User: How does a nanobody grip a surface where greasy leucines and isoleucines lie among lysines, glutamates and exposed backbone? The target is an HNH nuclease domain-containing protein from an unclassified Paracoccus, possibly just one domain of it.

Target: MKLEHYARRLAQKTGTPVLEDIILGKKSLKDLPETCMPWTGRKTAAEPRIRVKKLRDYNGRPYMQRSLDRPYGIITVEGRRLSVHRYVFMLLIKPNYAFTLWNQCGNTLCCNPSHWTIHGEIETPEDLPEGFYYDPDEPWTQREVNDLLDQALAKYIFYSWQELIENPLLEDCPHDMLMEGLTEFRRRELLP

Starting nanobody: EVQLLESGGGLVQPGGSLRLSCAASGRTSSIVAMAWFRQAPGKERELVSEIISNGIILYADSVKGRFTISRDNSKNTLYLQMNSLKPEDTAVYYCNAYSYRRGKFYDYWGQGTLVTVSS

Backbone model:
């Protein structure tokens, strides 16, 4: 593979020089920044669009589904068009597996893998190479919930329980574990 | 949670060799990188070598050409082959696992294994 070419292109088009060094083994994965790494190259659309689809319910009645169709970056790798954020994710996090990524930072042009989460099926056929794999159905741990809570409390001010559980960072967290985590943070006075 | 258990440390003469092992258990499927760090007395913990899940390997300049990191995925075990050891390599060596879950990275550490290089 021409990995040096793609690593340089990724670093240049994200304005993130350290990304090249990480991909080429010159810097640790721990040097990955926590900030957005927005792609400045080719993309699927110039701006977000609301897409409206006509669908039918289980009784055959038509209804309208509205969704936000946000742009993402495109890179061509050895003749194949790929989403840039997916390509970076495959290079650094989870190679050669079918998966769906959901954006967590609100900027779908961001290529930072920590700003995307695996959602959907993970294939584990017998012919997959040995290596790391991810199971999206693994139970939550209190540590994970507490880390998301810490991030959300650093970023947002919440005036009610309802506002907290509706926050995008916390929406999938079990409510009993969110409550336990809030009690722990209040006891420790870790809130800013 | 991920648990890490190091072994293979000991006393060795300058120019000698040693092989460290680190067995990972628990939620190992979330591990995206493993590494060896070391901490000499009175110094900060420093990265020695790292291997990422896709096979990318990093070495600190001070150990390049002398140390070899490897991983046996079937055993969830990380190795560090240390050759041409110098007194400067004396430290507690720590195994590290860098885990990824739901958009966040988590560090896990072993308790360390002592390597002493001395005449």
């Amino acid at each position: 593979m021409k990995l040096e070419h793609y690593a340089r292109r990724l670093a240049q088009k994200t304005g993130t020089p350290v990304l090249e060094d990480i991909i080429l083994g010159k810097k640790s994965l721990k040097d990955l920044p926590e900030t957005c790494m927005p792609w400045t190259g080719r993309k699927t659309a110039a701006e977000p669009r609301i897409r409206v689809k006509k669908l039918r319910d289980y009784n055959g009645r038509p209804y309208m589904q509205r969704s936000l169709d946000r742009p993402y970056g495109i890179i061509t790798v050895e003749g194949r068009r790929l989403s840039v954020h997916r390509y970076v994710f495959m290079l650094l996090i989870k190679p050669n597996y079918a998966f769906t990524l959901w954006n967590q930072c609100g900027n779908t042009l961001c290529c930072n893998p920590s700003h995307w989460t695996i959602h959907g099926e993970i294939e584990t056929p017998e012919d997959l190479p040995e290596g790391f794999y991810y199971d999206p159905d693994e139970p939550w741990t209190q540590r994970e919930v507490n880390d998301l809570l810490d991030q959300a409390l650093a970023k947002y001010i919440f005036y009610s329980w309802q506002e907290l559980i509706e926050n995008p960072l916390l929406e999938d967290c079990p409510h009993d574990m969110l409550m336990e985590g809030l009690t722990e943070f209040r006891r420790r006075e870790l809130l800013p | 949670e991920v648990q890490l258990l190091e072994s293979g440390g000991g006393l060795v003469q300058p120019g000698g060799s040693l092989r460290l092992s680190c067995a990972a258990s628990g939620r190992t499927s979330s591990i995206v990188a493993m590494a060896w760090f070391r901490q000499a007395p009175g110094k900060e913990r420093e990265l020695v070598s790292e291997i990422i899940s896709n096979g990318i390997i990093l070495y600190a300049d001070s150990v390049k050409g002398r140390f070899t990191i490897s991983r046996d995925n079937s055993k969830n075990t990380l190795y560090l082959q240390m050759n041409s050891l110098k007194p400067e390599d004396t430290a507690v060596y720590y195994c590290n696992a860098y885990s990824y879950r739901r958009g966040k990275f988590y560090d896990y550490w072993g308790q360390g294994t002592l390597v002493t290089v001395s005449s």

Reply: It has to cover the nonpolar patches while giving buried polar groups a partner. Nothing here comes from an assay: all structures and effects on binding are model predictions. Numbering runs sequentially along each chain, rather than by an antibody scheme.

User: The first round is I56F+F105N. In CDR2, I56 rests on the target's I23, while F105 in CDR3 lies against its L32, I93 and S114. What happens?

Reply: Computed binding drops sharply, with no reliable pose. Added bulk at 56 or lost nonpolar surface at 105 could be responsible; the pair cannot be separated.

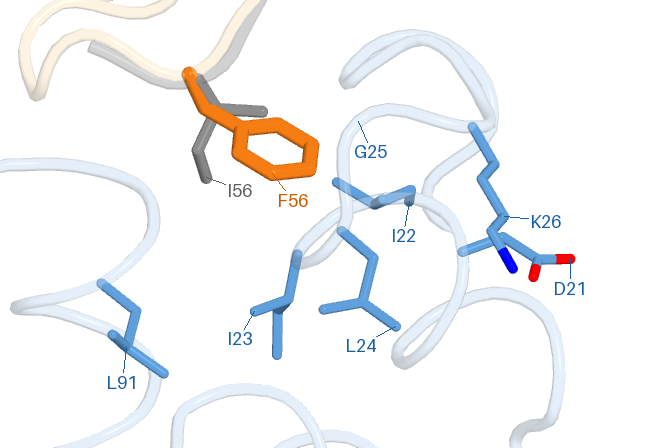
I56F near the target's I23 and L91, with the old side chain gray, the new one orange and target residues blue. Each close-up shows one of several predicted models, with close polar atoms joined by dashes; the discussion ignores those that don't recur across predictions.

User: What about I57V, at a CDR2 residue that grazes the target's G25?

Reply: Computed binding is essentially unchanged, so I57 stays. Valine also just brushes G25, and the binder's F105 loses contact with the target's L32 at no evident cost.

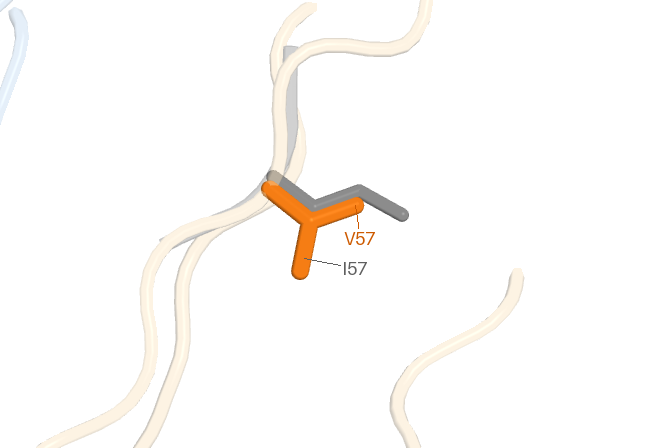
I57V, with no target residue close enough to draw.

User: I52 in CDR2 leans on the target's L29. How does I52D do?

Reply: Predicted binding falls steeply, and no dependable pose emerges. A short, negative side chain is probably costly to bury beside leucine.

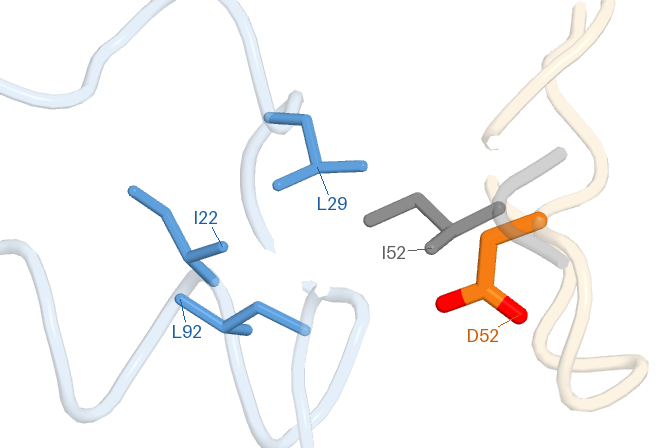
I52D with the target's I22, L29 and L92.

User: And E50L? This CDR2 glutamate sits against the target's S28 and hydrogen-bonds to it and to the L29 backbone.

Reply: Computed binding goes far down, leaving the pose uncertain. Leucine's side chain cannot make those hydrogen bonds, which likely help position the binder.

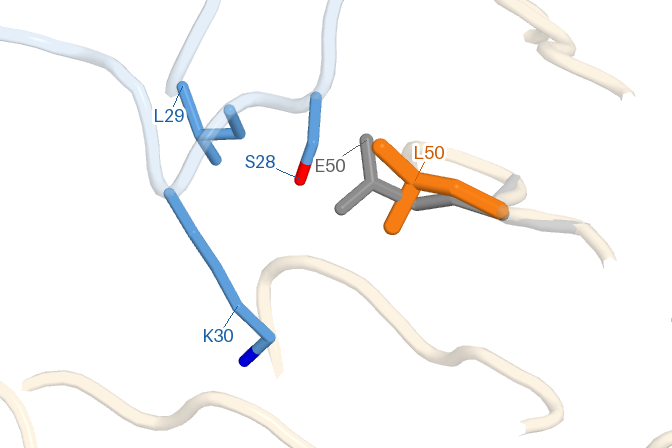
E50L with the target's S28, L29 and K30.

User: What does I52R do to that isoleucine's contact with the target's L29?

Reply: Computed binding goes up, making this the best design so far. Arginine packs against the target's L29 and I22 and hydrogen-bonds to the backbone of I22 and K27. The pose shifts: the binder's V32 gains L29, while its S53 loses a bond to the I93 backbone and its I56 leaves I23. Arginine's long stem plausibly preserves the packing while its tip reaches backbone carbonyls.

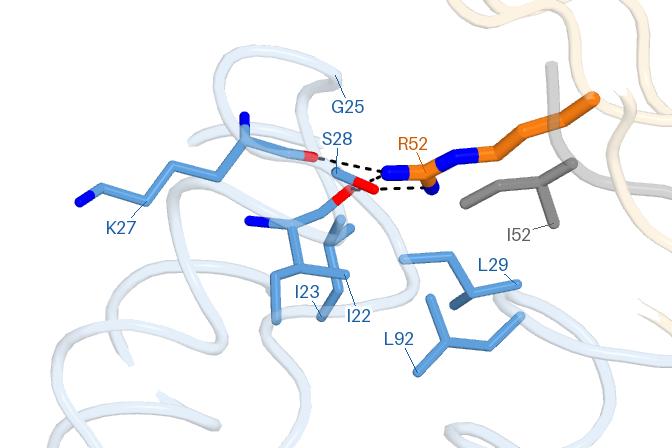
I52R with the target's I22, K27 and L29.

User: Then R52H, replacing the arginine that bonds to the target's I22 and K27 backbone?

Reply: The loss in computed binding is large, and the pose is unresolved. Histidine is probably too short and rigid to reach those carbonyls.

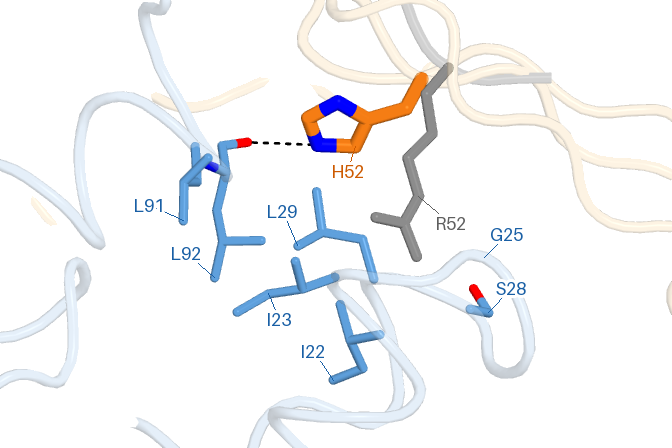
R52H with the target's I22, S28 and L29.

User: Next is S53R+R102G. S53 in CDR2 now only skims the target's I93, and R102 in CDR3 has a backbone hydrogen bond with its E121.

Reply: Predicted binding rises, and both mutations are carried forward. R53 bonds to the backbone of the target's I93 and K94 and lies along K94. G102 hardly meets T117 and E121, and the binder's V32 slips off L29. Arginine's reach or glycine's flexibility might help, but neither is tested alone.

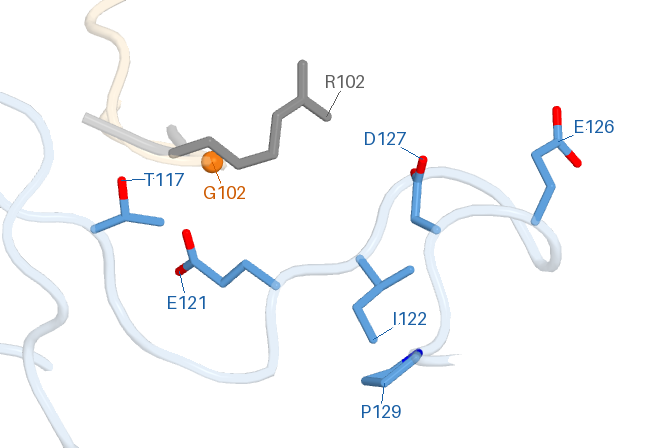
R102G with the target's T117 and E121.

User: F105 currently covers the target's I93 and S114. What comes of F105V?

Reply: Up goes computed binding, so V105 joins the best design so far. It touches the target's E34 instead. The binder's S29 gains a hydrogen bond to E123, and its V32 regains L29. Its R53 trades the backbone bonds for packing on I93, and its Y100 leaves F89. The smaller side chain may let the loops settle differently.

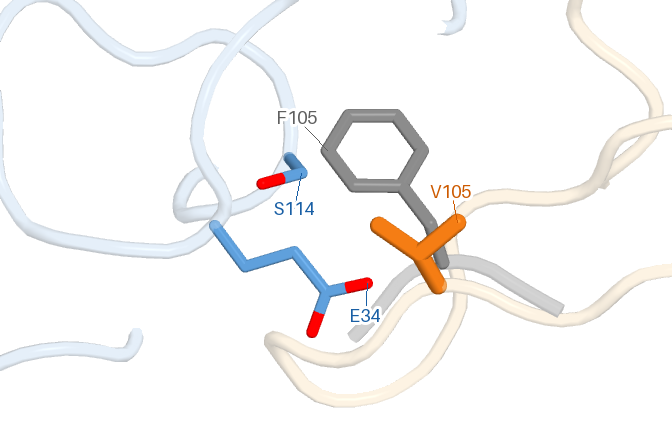
F105V with the target's E34 and S114.

User: How about R27Y+G103N? R27 in CDR1 brushes the target's E123 and T124; G103 in CDR3 grazes its Q104, S114 and H115.

Reply: Computed binding declines heavily. Y27 meets E123 and N103 meets Q104, but the binder's Y100 comes off the target's I93. Removing a positive charge near glutamate or crowding CDR3 could each contribute.

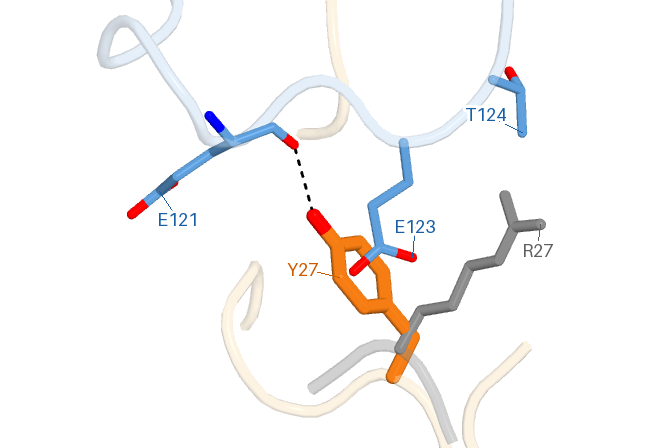
R27Y with the target's E121, E123 and T124.

User: And R52Y, where arginine packs against the target's I22 and bonds to the I22 and K27 backbone?

Reply: Predicted binding plunges, without a trustworthy pose. Like histidine, tyrosine brings a rigid ring that probably cannot follow arginine's path.

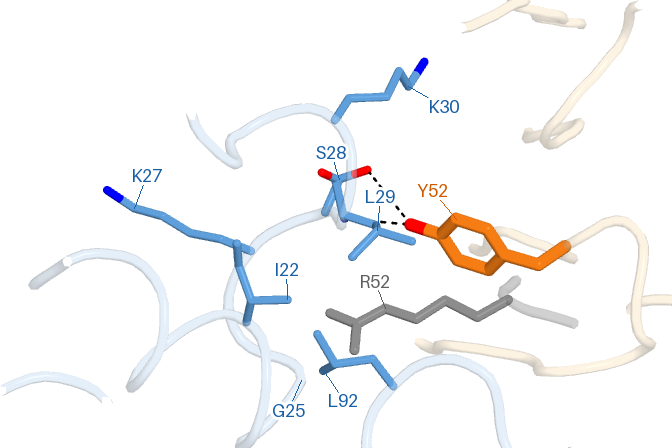
R52Y with the target's I22, K27 and L29.

User: R53 now rests on the target's I93 and forms a salt bridge with E121. What does R53W give?

Reply: Computed binding goes down. Tryptophan contacts the target's I93, K94 and I118, but the salt bridge disappears, as does the bond from the binder's S29 to E123. The extra packing apparently does not repay those polar losses.

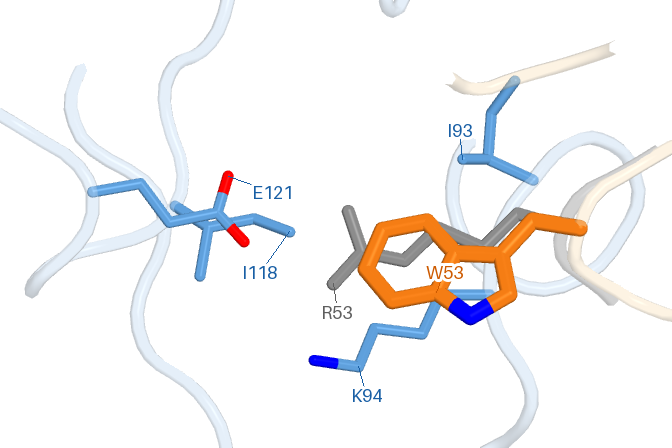
R53W with the target's I93, K94, I118 and E121.

User: What about G103E, at the glycine lightly touching the target's Q104, S114 and H115?

Reply: It lowers computed binding. Glutamate lies against the target's C105 and H115, so the contacts alone don't explain the loss. The loop may need glycine's backbone freedom.

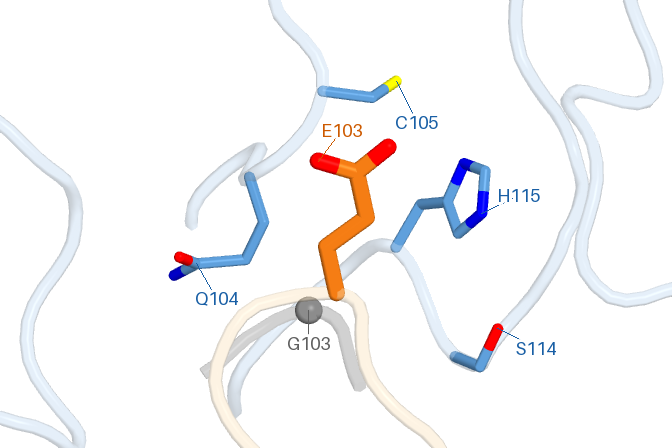
G103E with the target's Q104, C105 and H115.

User: Y100 in CDR3 sits on the target's I93, P113 and S114. How does Y100E fare?

Reply: Computed binding falls a long way. Glutamate keeps I93 and forms a salt bridge with the target's K94, but the pose moves. The binder's G102 and K104 pick up the target's I118 and T117, while its S29, V32 and R52 lose their respective contacts with E123 and L29 and packing on I22. The aromatic ring probably holds the loop in place.

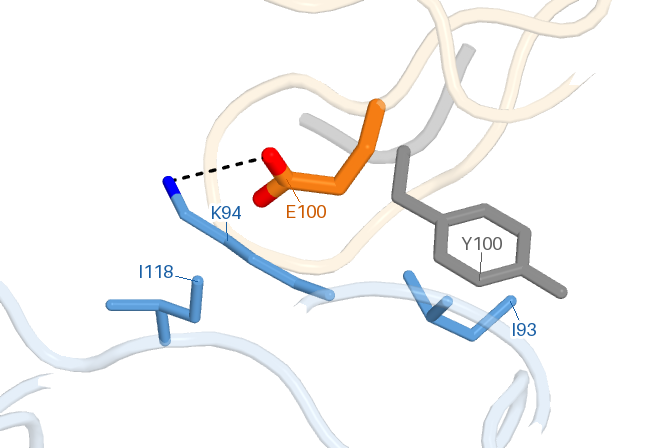
Y100E with the target's I93, K94 and I118.

User: And I57S, where isoleucine just reaches the target's G25?

Reply: Predicted binding holds level, and I57 is retained. Serine scarcely contacts G25 either, suggesting this side chain contributes little.

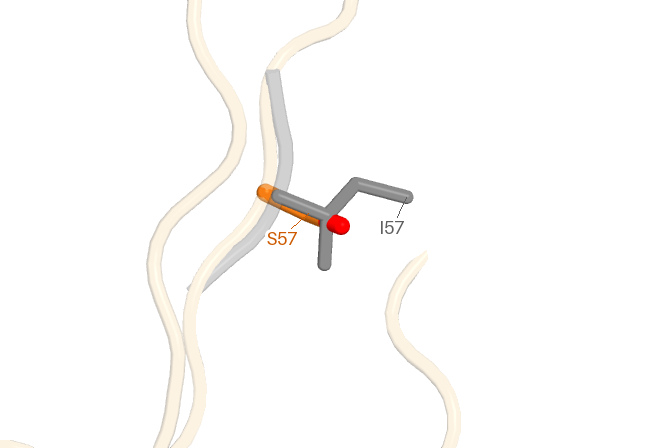
I57S, with no target residue near enough to show.

User: What does G103S do at the glycine beside the target's Q104, S114 and H115?

Reply: There is a large drop in computed binding. Serine hydrogen-bonds to the target's Q104 backbone, yet the binder's Y100 loses I93. Even a small side chain may reshape this loop.

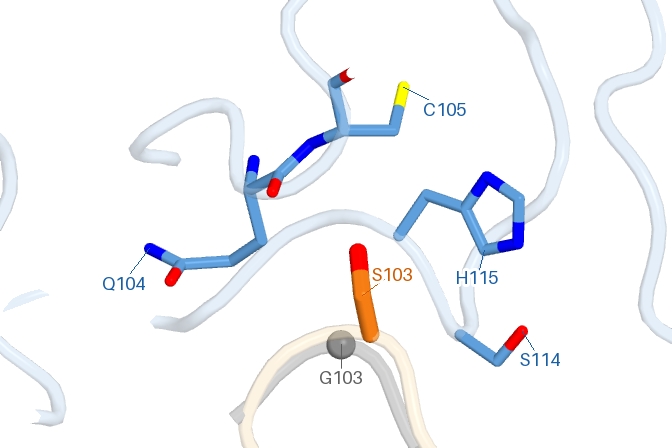
G103S with the target's Q104, S114 and H115.

User: V32 in CDR1 touches both L29 and I93 of the target. What about V32I?

Reply: Computed binding decreases. Isoleucine keeps I93 but not L29, perhaps because the larger group fits less well between them.

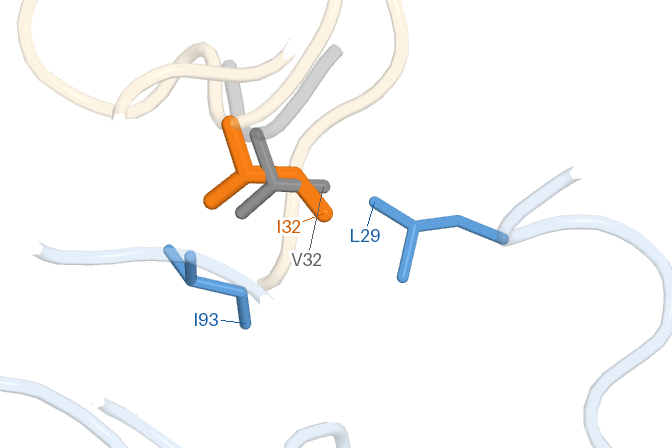
V32I with the target's L29 and I93.

User: Take L58R+Y98L. L58 in CDR2 lies along the target's K26, K27 and S28, and Y98 in CDR3 against its L29 and K30.

Reply: Predicted binding sinks severely, and no convincing pose remains. Arginine could be repelled by the lysines, or leucine could cover less than the ring did; this round cannot tell which matters.

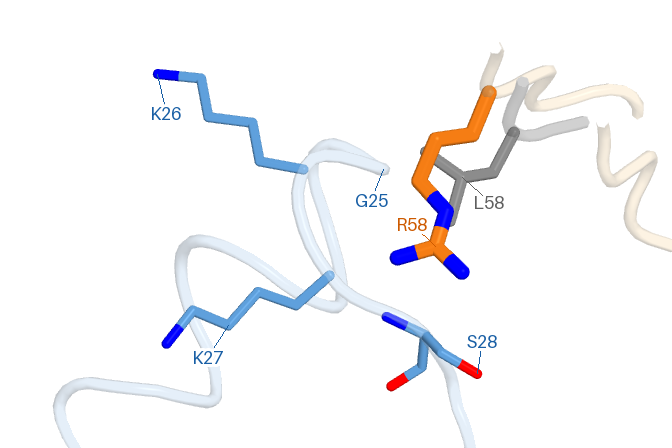
L58R with the target's K26, K27 and S28.

User: And G103D, at the glycine skirting the target's Q104, S114 and H115?

Reply: Computed binding is much lower, although aspartate packs against the target's Q104 and H115. Every replacement tried here accompanies a loss, consistent with a loop shape that depends on glycine.

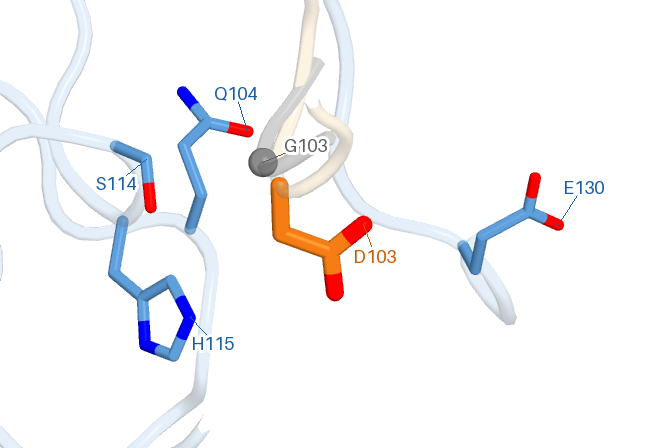
G103D with the target's Q104, H115 and E130.

User: Which design comes out best, and what does this target want?

Reply: The best carries I52R+S53R+R102G+F105V. Its computed binding is far above the start's, and its interface is predicted with confidence.

Final nanobody: EVQLLESGGGLVQPGGSLRLSCAASGRTSSIVAMAWFRQAPGKERELVSEIRRNGIILYADSVKGRFTISRDNSKNTLYLQMNSLKPEDTAVYYCNAYSYRGGKVYDYWGQGTLVTVSS

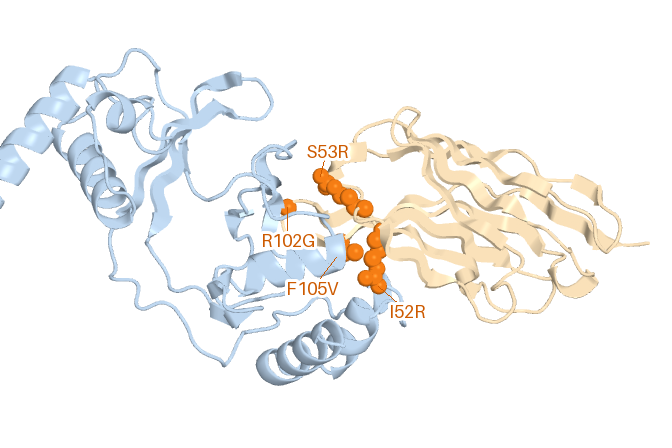
The whole final complex, target pale blue and binder pale orange, with side chains that differ from the start as orange spheres.

The predictions favor arginine at binder position 52, reaching the target's I22 and K27 backbone, and glutamate at 50, bonding to S28 and L29. They prefer arginine to tryptophan at 53, beside the target's I93 and E121. Around the target's nonpolar L29 and I93, they favor valine at 32 and tyrosine at 100. Valine beats phenylalanine at 105, and 103 is best left as glycine.

The binder's F37, N96 and D107 surround the target's K30, and its N54 bonds to the backbone of M90, L91 and I93, though none of these is mutated. L58 and Y98 also line the interface but are tested only together. Position 57 tolerates smaller residues.

The predictions argue against aspartate or rings at 52, leucine at 50, extra bulk at 32, glutamate at 100 and the side chains tried at 103. A new contact can come with lower computed binding, especially when established ones are lost.